# Designing a minibinder against a Nitrosomonas PEP-CTERM protein

The target is a PEP-CTERM sorting domain-containing protein from Nitrosomonas.

Target sequence: MHTLYRSLVIASSIAAAPLANASLIDFQGEPVGTYAGNTTTLLVDGTSVRFSGLGLQIRDLTPVFPSESSRVLSSLHDGQEITMELLGGATTNSLTFHNWISGVYTSEVDTIFVQAFDVANSLLGSVTSSDEFINLNFTGMARITFDDFTAGDGYLLDDFQYTVTAVPEPATWALMLFGLGGLVSIHHRKRTVQA

Starting binder: SRRLSFRLLAKQTRAELEAAAAYLQAEIDSYDPDDVPESVWDLYNMAMFLLENPEAQETGDYEAFERYRERQRAARRQ

Modelled complex:
């Protein structure tokens, strides 16, 4: 009985390794200006990530903040919806990002509206927040939308940090499917012959 | 946020604020008047406020900046 529990602990320790592979998109390598076709696809740690939105652009804040090397993602008038997509069937269970230039009056709170969707485009959840750093912890996020909750305030995005959920290699899962299909076919034929 | 941007700008030297304001003025001038992003106006107004109000820079008086911002927005619409 106790021997089985020790084996499970060892297997659990091995499974924790994926947290060391967090990805970051800080846009520092991106050209300043509006993206052609209102979209860009970045290859980040082996996963393609697509951003899209009307007037999608990179703005460079370095001339304003010389001690900061800050290129940020924006849309037309800083206020159009932006979509972030993990491509190739990839998902994440955790996303953190920097919400730049959200103002707060003594009686008013500027907010961003964020929605997360799975690979089938089903809504997983939403967050409305005025925080500078925002965390999403929905399971299986493949597409995230960002929009201005309070009209006219705008938002700028940076420093997307996430860990991609590992997917089986195509050959591996194809062999598993062929193996399962073969076993089912053999079992089905035996039943048909005997009946 | 505007408050975070204000705190960062308030730490800069007068020469750095003058350079930021000049850059932001050029950015404003590159847009059609009705198309200037509000974040560009906000950063420009922060830089100009701090240059015009050194005491507010010293104390980090964000509430005074917000009153200045409201006046500048109203003036733009006239």
């Amino acid at each position: 009985m106790h021997t089985l529990y020790r084996s499970l602990v060892i297997a659990s320790s091995i499974a924790a390794a994926p947290l060391a592979n967090a990805s970051l998109i800080d846009f520092q390598g991106e050209p300043v200006g509006t993206y052609a076709g209102n979209t860009t696809t970045l290859l980040v740690d082996g996963t393609s990530v697509r951003f899209s939105g009307l007037g999608l652009q990179i703005r460079d804040l370095t001339p304003v903040f010389p001690s900061e090397s800050s290129r940020v993602l924006s849309s037309l008038h800083d206020g159009q919806e932006i979509t972030m997509e993990l491509l190739g069937g990839a998902t994440t269970n955790s996303l953190t990002f920097h919400n730049w230039i959200s103002g707060v009056y003594t009686s008013e709170v500027d907010t961003i509206f964020v929605q997360a969707f799975d690979v089938a485009n089903s809504l997983l959840g939403s967050v409305t927040s005025s925080d500078e750093f925002i965390n999403l912890n929905f399971t299986g996020m493949a597409r995230i939308t960002f929009d201005d909750f309070t009209a006219g305030d705008g938002y700028l995005l940076d420093d997307f940090q996430y860990t991609v959920t590992a997917v089986p290699e195509p050959a591996t899962w194809a062999l598993m499917l062929f193996g399962l299909g073969g076993l089912v076919s053999i079992h089905h034929r035996k039943r048909t012959v005997q009946a | 946020s505007r408050r975070l941007s204000f705190r960062l700008l308030a730490k800069q030297t007068r020469a750095e604020l003058e350079a930021a304001a000049a850059y932001l003025q050029a950015e404003i001038d590159s847009y059609d008047p009705d198309d200037v992003p509000e974040s560009v106006w906000d950063l420009y107004n922060m830089a100009m406020f701090l240059l015009e109000n050194p005491e507010a820079q010293e104390t980090g008086d964000y509430e005074a900046f917000e009153r200045y911002r409201e006046r500048q927005r109203a003036a733009r619409r006239q």

All structures and binding outcomes here are computed predictions, not measurements.

## P37Q/S39Y

What verdict would you give P37Q/S39Y for binding the target? Favourable: predicted binding goes up. The binder's P37 only grazes the target, whereas Q37 hydrogen-bonds to target D78. Y39 keeps serine's contacts with target R59 and I101, gives up its bond to D78, and adds packing against R59 and L156. The larger ring plausibly fills this site better, though either mutation could be responsible. Both carry forward.

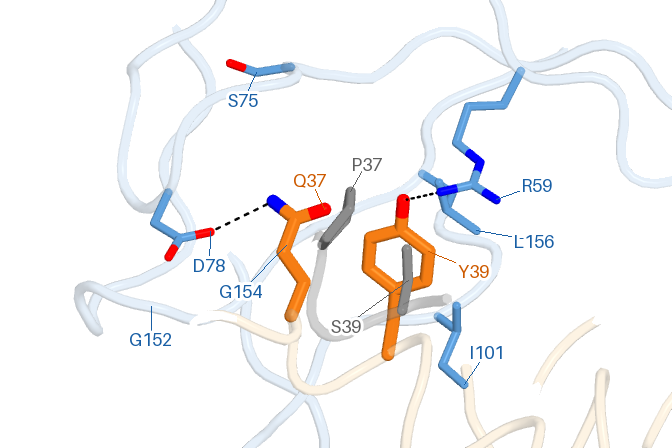
S39Y and P37Q near target R59, D78, I101 and L156, with old side chains gray, new ones orange and target residues blue. Throughout, dashed lines are the polar contacts of just the one model drawn; the text follows the consensus of the predictions, so the two can differ.

## R2Q/L4A/E16R

Up, down, or flat: how does R2Q/L4A/E16R affect predicted binding? Sharply down from the best design so far, with no reliable binding arrangement. Glutamine cannot reproduce binder R2's salt bridge to target D110, and alanine shortens the side chain resting on target E132. E16R also reverses a charge beside target P66. Any of these could matter, and none is kept.

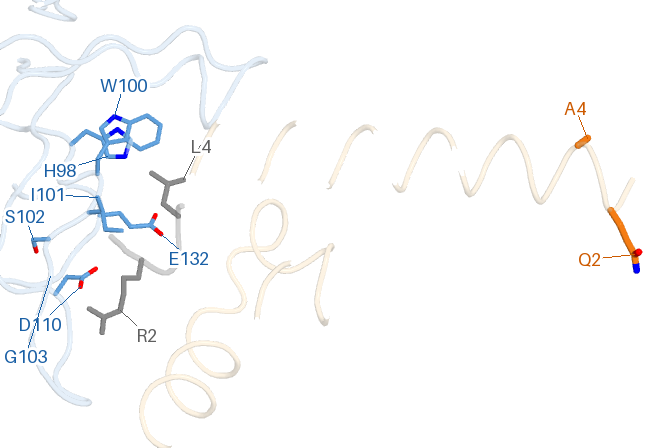
R2Q and L4A overlaid on the earlier pose, near target G103, D110 and E132.

## S5Y/R7H

Consider S5Y/R7H. Does it raise, lower, or preserve predicted binding? It lowers it. Y5, in the binder's first helix, packs against target F65 and W100 and bonds to the W100 backbone, where serine made little contact. However, H7 loses arginine's salt bridge to target E132. That loss may outweigh the new packing, and the pair is dropped.

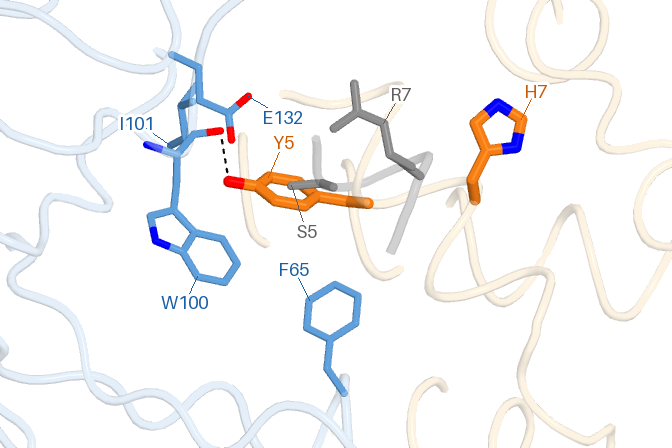
S5Y and R7H beside target F65, W100, I101 and E132.

## Q12L/Y39S

What is your verdict on Q12L/Y39S? Very unfavourable: predicted binding falls steeply, and the binder cannot be placed with confidence. Leucine cannot make binder Q12's side-chain hydrogen bond to the target's V64 backbone. Serine removes the ring lying against target R59, I101 and L156. The starting design also has S39, so that reversion alone may not explain the collapse. Both are discarded.

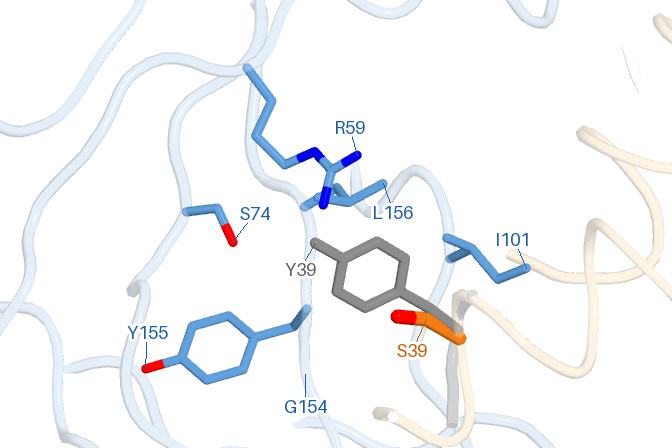
Y39S overlaid on the earlier pose, near target R59, I101 and L156.

## S5M/L9I/Q12F

Does S5M/L9I/Q12F send predicted binding up, down, or nowhere? Far down, leaving no dependable model of the complex. All three binder positions face the target's V64–F65 stretch. Isoleucine reshapes L9's contact with F65, methionine adds bulk at position 5, and phenylalanine replaces the polar group bonded to V64. Greasier side chains do not necessarily fit an exposed hydrophobic patch, and these are left behind.

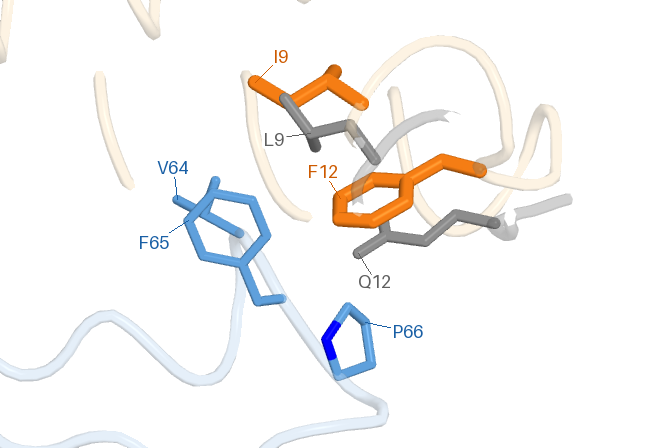
Q12F and L9I beside target V64, F65 and P66.

## Y23N/Q37P/E70R

Take Y23N/Q37P/E70R. Is predicted binding raised, lowered, or preserved? It is greatly lowered, and the binder's position becomes uncertain. Asparagine removes the ring that binder Y23 lays on target P63 and V64, while proline cannot supply Q37's bond to target D78. Binder E70 has no lasting target contact at this stage, making the other two likelier causes. The best design so far stands.

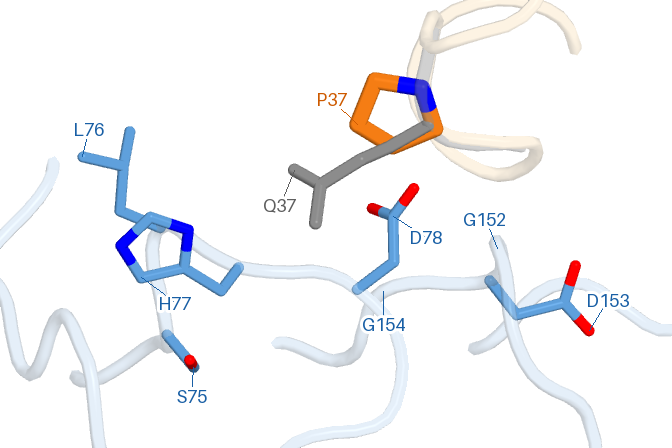
Q37P overlaid on the earlier pose, near target S75, H77 and D78.

## L4R/S5Q/Q12E

How would you judge L4R/S5Q/Q12E? Favourably: predicted binding rises. Binder L4 merely rests on target E132, but R4 forms salt bridges with both E68 and E132, a natural match for two acids. Q5 packs on target F65 and W100 and bonds to the W100 backbone. E12 exchanges the bond to target V64 for packing on P66, so that bond appears dispensable. The three carry forward together, their individual contributions unresolved.

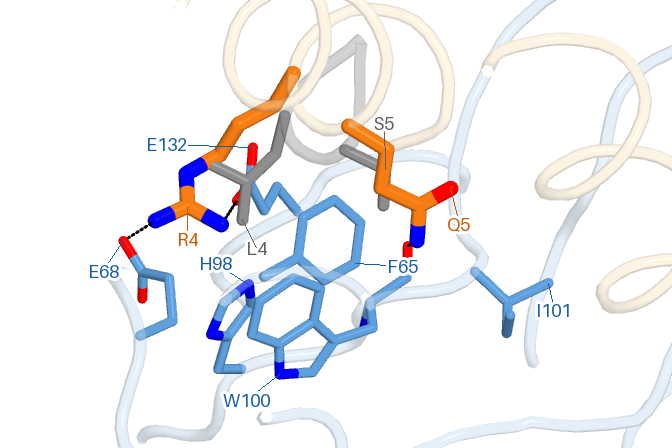
L4R and S5Q among target F65, E68, W100 and E132.

## R2K/Y62F

Up, down, or flat for predicted binding with R2K/Y62F? Up. Binder K2 retains the salt bridge to target D110 and the packing on Y105. It loses arginine's hydrogen bonds to target S102 and Y105, but bonds to the I101 backbone and packs on G103. Binder F62 contacts target Y105 as tyrosine did, suggesting that the hydroxyl is unnecessary. These modest differences do not clearly explain the gain. Both mutations are kept.

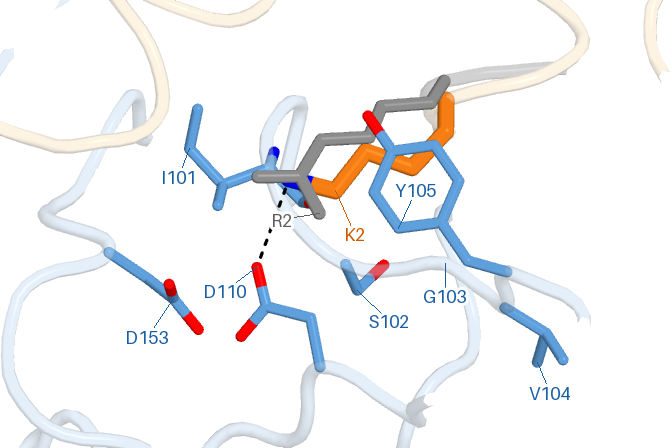
R2K beside target I101, G103, Y105 and D110.

## E27K/Y39L/R73F

Consider E27K/Y39L/R73F. Does predicted binding rise, fall, or hold? It falls a long way, with no convincing docked arrangement. E27K turns the binder's salt bridge with target R59 into a likely repulsion, and R73F removes another with target E108. L39 remains hydrophobic but lacks tyrosine's hydroxyl for bonding to R59. Both of that arginine's polar partners are thus disturbed at once. None of the three is retained.

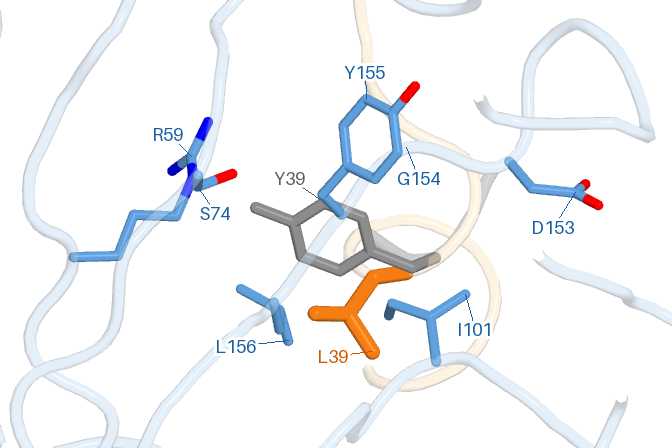
Y39L overlaid on the earlier pose, near target R59, I101 and L156.

## R4H/E38K/D42A

What verdict fits R4H/E38K/D42A? Strongly unfavourable: predicted binding drops far. Binder K38 does gain a salt bridge to target D153 and contacts with Y105. But H4 loses both bridges to target E68 and E132, and A42 trades aspartate's hydrogen bond to target Y105 for packing on V104. Binder K2 also slips off Y105. One new charge pair apparently cannot cover these losses, and the design is set aside.

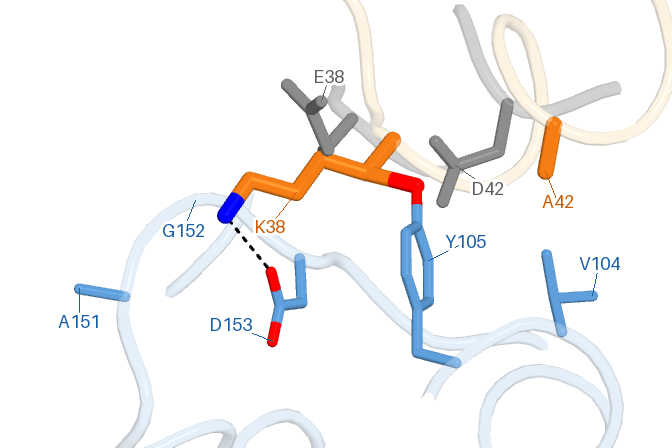
E38K and D42A near target V104, Y105, G152 and D153.

## K2R/R4L/Q5M

Which way does K2R/R4L/Q5M move predicted binding, if at all? Steeply down. Binder R2 now only brushes target V104, without the D110 salt bridge. L4 touches target E132 but cannot pair with its charge, and M5 packs on target F65 and I101 without bonding to W100. Earlier best designs contain R2 and L4, so the trouble may lie in the combination, which strips polar anchors from the first helix. All three are dropped.

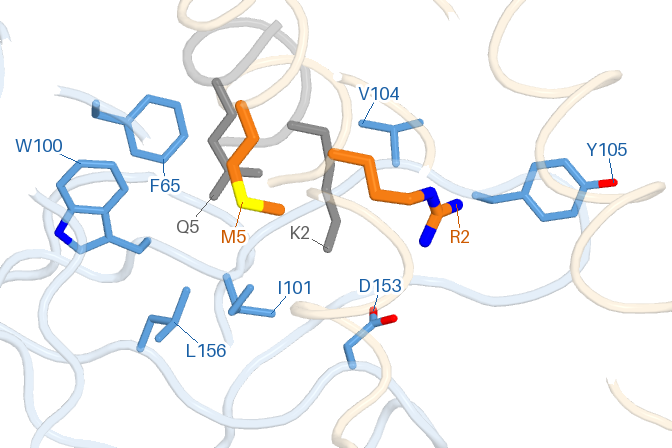
K2R and Q5M near target F65, W100, I101 and V104.

## L24A/E70R

Does L24A/E70R raise, lower, or preserve predicted binding? It lowers it greatly, and no trustworthy placement emerges. Alanine shortens binder L24, which covers target V64. Binder E70 by now hydrogen-bonds to target S107 but sits near the like-charged E108, so arginine might seem attractive. Any such benefit fails to show, perhaps because of the lost packing or hydrogen bond. Neither mutation stays.

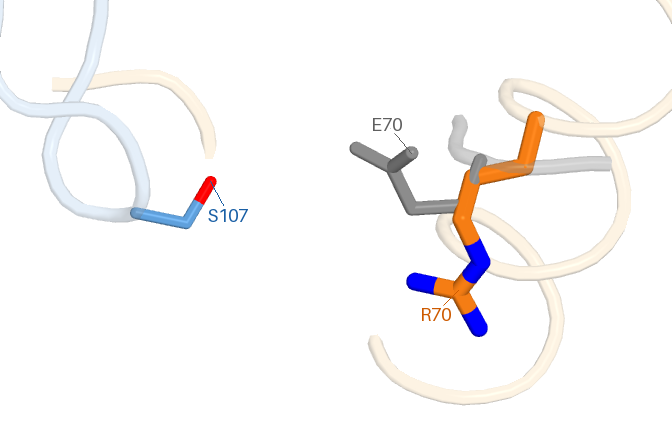
E70R beside target S107.

## Q5L/E12F/Q37P

What would your verdict be on Q5L/E12F/Q37P? Very unfavourable: predicted binding plunges, and the complex is poorly defined. Leucine cannot make binder Q5's bond to the target's W100 backbone, nor can proline replace Q37's bonds, now to the backbones of target S75 and H77. F12 adds a bulky ring by target P66. Losing hydrogen bonds at separate sites is a plausible cause. The best design so far is unchanged.

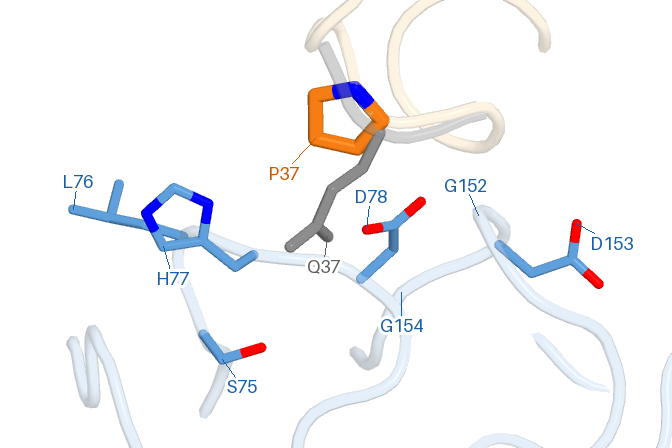
Q37P overlaid on the earlier pose, near target S75, H77 and G154.

## K2R/E12F/Y39D

Up, down, or flat: what is predicted for K2R/E12F/Y39D? Far down, without a settled binding position. Aspartate removes binder Y39's packing on target I101, G154 and L156 and brings negative charge near target D153. R2 alters the group paired with target D110, and F12 again adds bulk by target P66. Every design with F12 has fared badly, though always alongside other mutations. This set is discarded too.

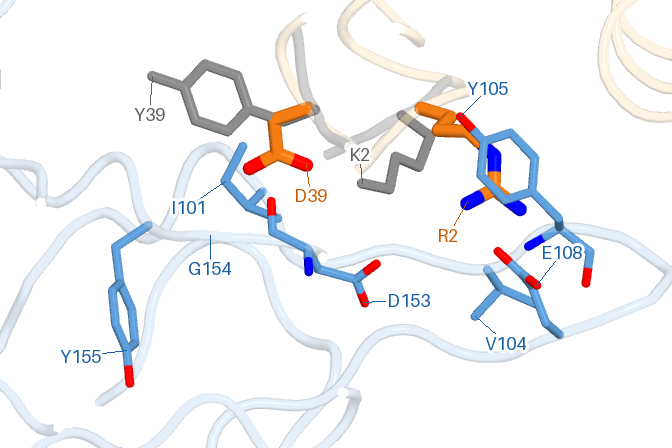
Y39D and K2R overlaid on the earlier pose, near target I101, Y105 and D153.

## K2R/Y23H/Y39S

Consider K2R/Y23H/Y39S. Is predicted binding raised, lowered, or preserved? It is lowered sharply, with the binder's placement unresolved. Besides exchanging the charge carrier beside target D110, this design shrinks two binder tyrosines. Histidine offers a smaller, more polar ring to target P63 and V64, and serine cannot span the I101–L156 patch. Reduced coverage may explain the fall, and nothing carries forward.

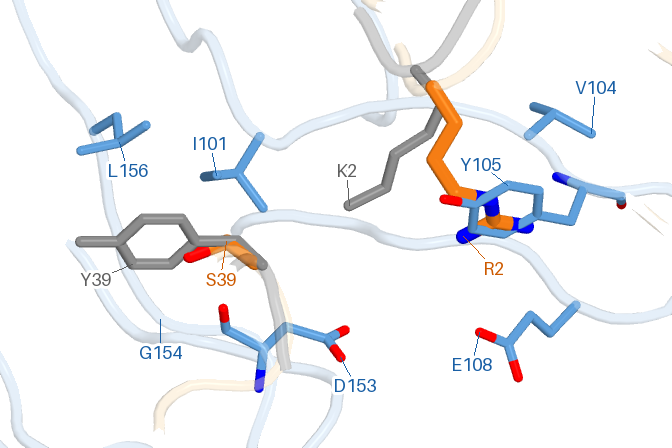
K2R and Y39S overlaid on the earlier pose, near target I101, Y105 and L156.

## L8I/L43Q/E66D

What verdict would you give L8I/L43Q/E66D? Strongly favourable: predicted binding goes up by a wide margin. Binder I8 keeps leucine's contacts with target F65, E68 and W100. Q43 still packs on F65 and also reaches target V64, while the shorter D66 preserves both hydrogen bonds to target T106. A closer fit is possible, but such similar contacts do not account for so large a gain. All three are kept.

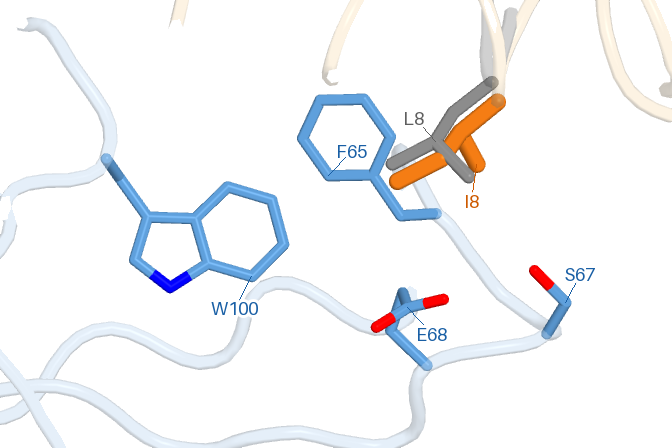
L8I among target F65, S67, E68 and W100.

## What this target wants from a binder

The overall best design combines P37Q/S39Y, L4R/S5Q/Q12E, R2K/Y62F and L8I/L43Q/E66D. It has a confidently modelled interface and is predicted to bind far better than the starting binder.

Final binder: SKRRQFRILAKETRAELEAAAAYLQAEIDSYDPDDVQEYVWDQYNMAMFLLENPEAQETGDFEAFDRYRERQRAARRQ

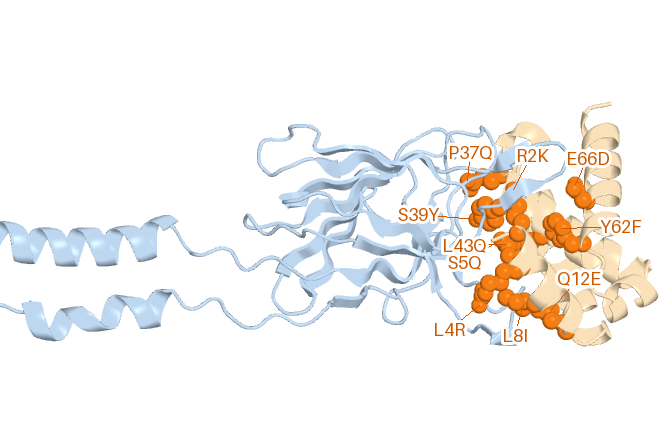
The final complex, with the target pale blue, the binder pale orange and side chains that differ from the start as orange spheres.

The predictions favour complementary charges: binder K2 against target D110, R4 between target E68 and E132, R69 and R73 against target E108, and E27 against target R59.

They also favour covering the target's P63–P66 stretch and W100 with the binder's hydrophobic I8, L9, A20, Y23 and L24. Polar side chains can pack here too, as binder Q5, E12 and Q43 show, with Q5 also bonding to the target backbone.

Elsewhere, the favoured binder has Y39 to combine packing on target I101 and L156 with a bond to R59, and Q37 to reach the target's S75 backbone. Its F62 rests on target Y105, while D66 and E70 bond to target T106 and S107.

The predictions argue against removing salt bridges, shrinking binder positions 23, 24 or 39, restoring proline at 37, or putting large hydrophobic residues at 5 and 12. Because every design changes several residues at once, these preferences remain inferences from combinations.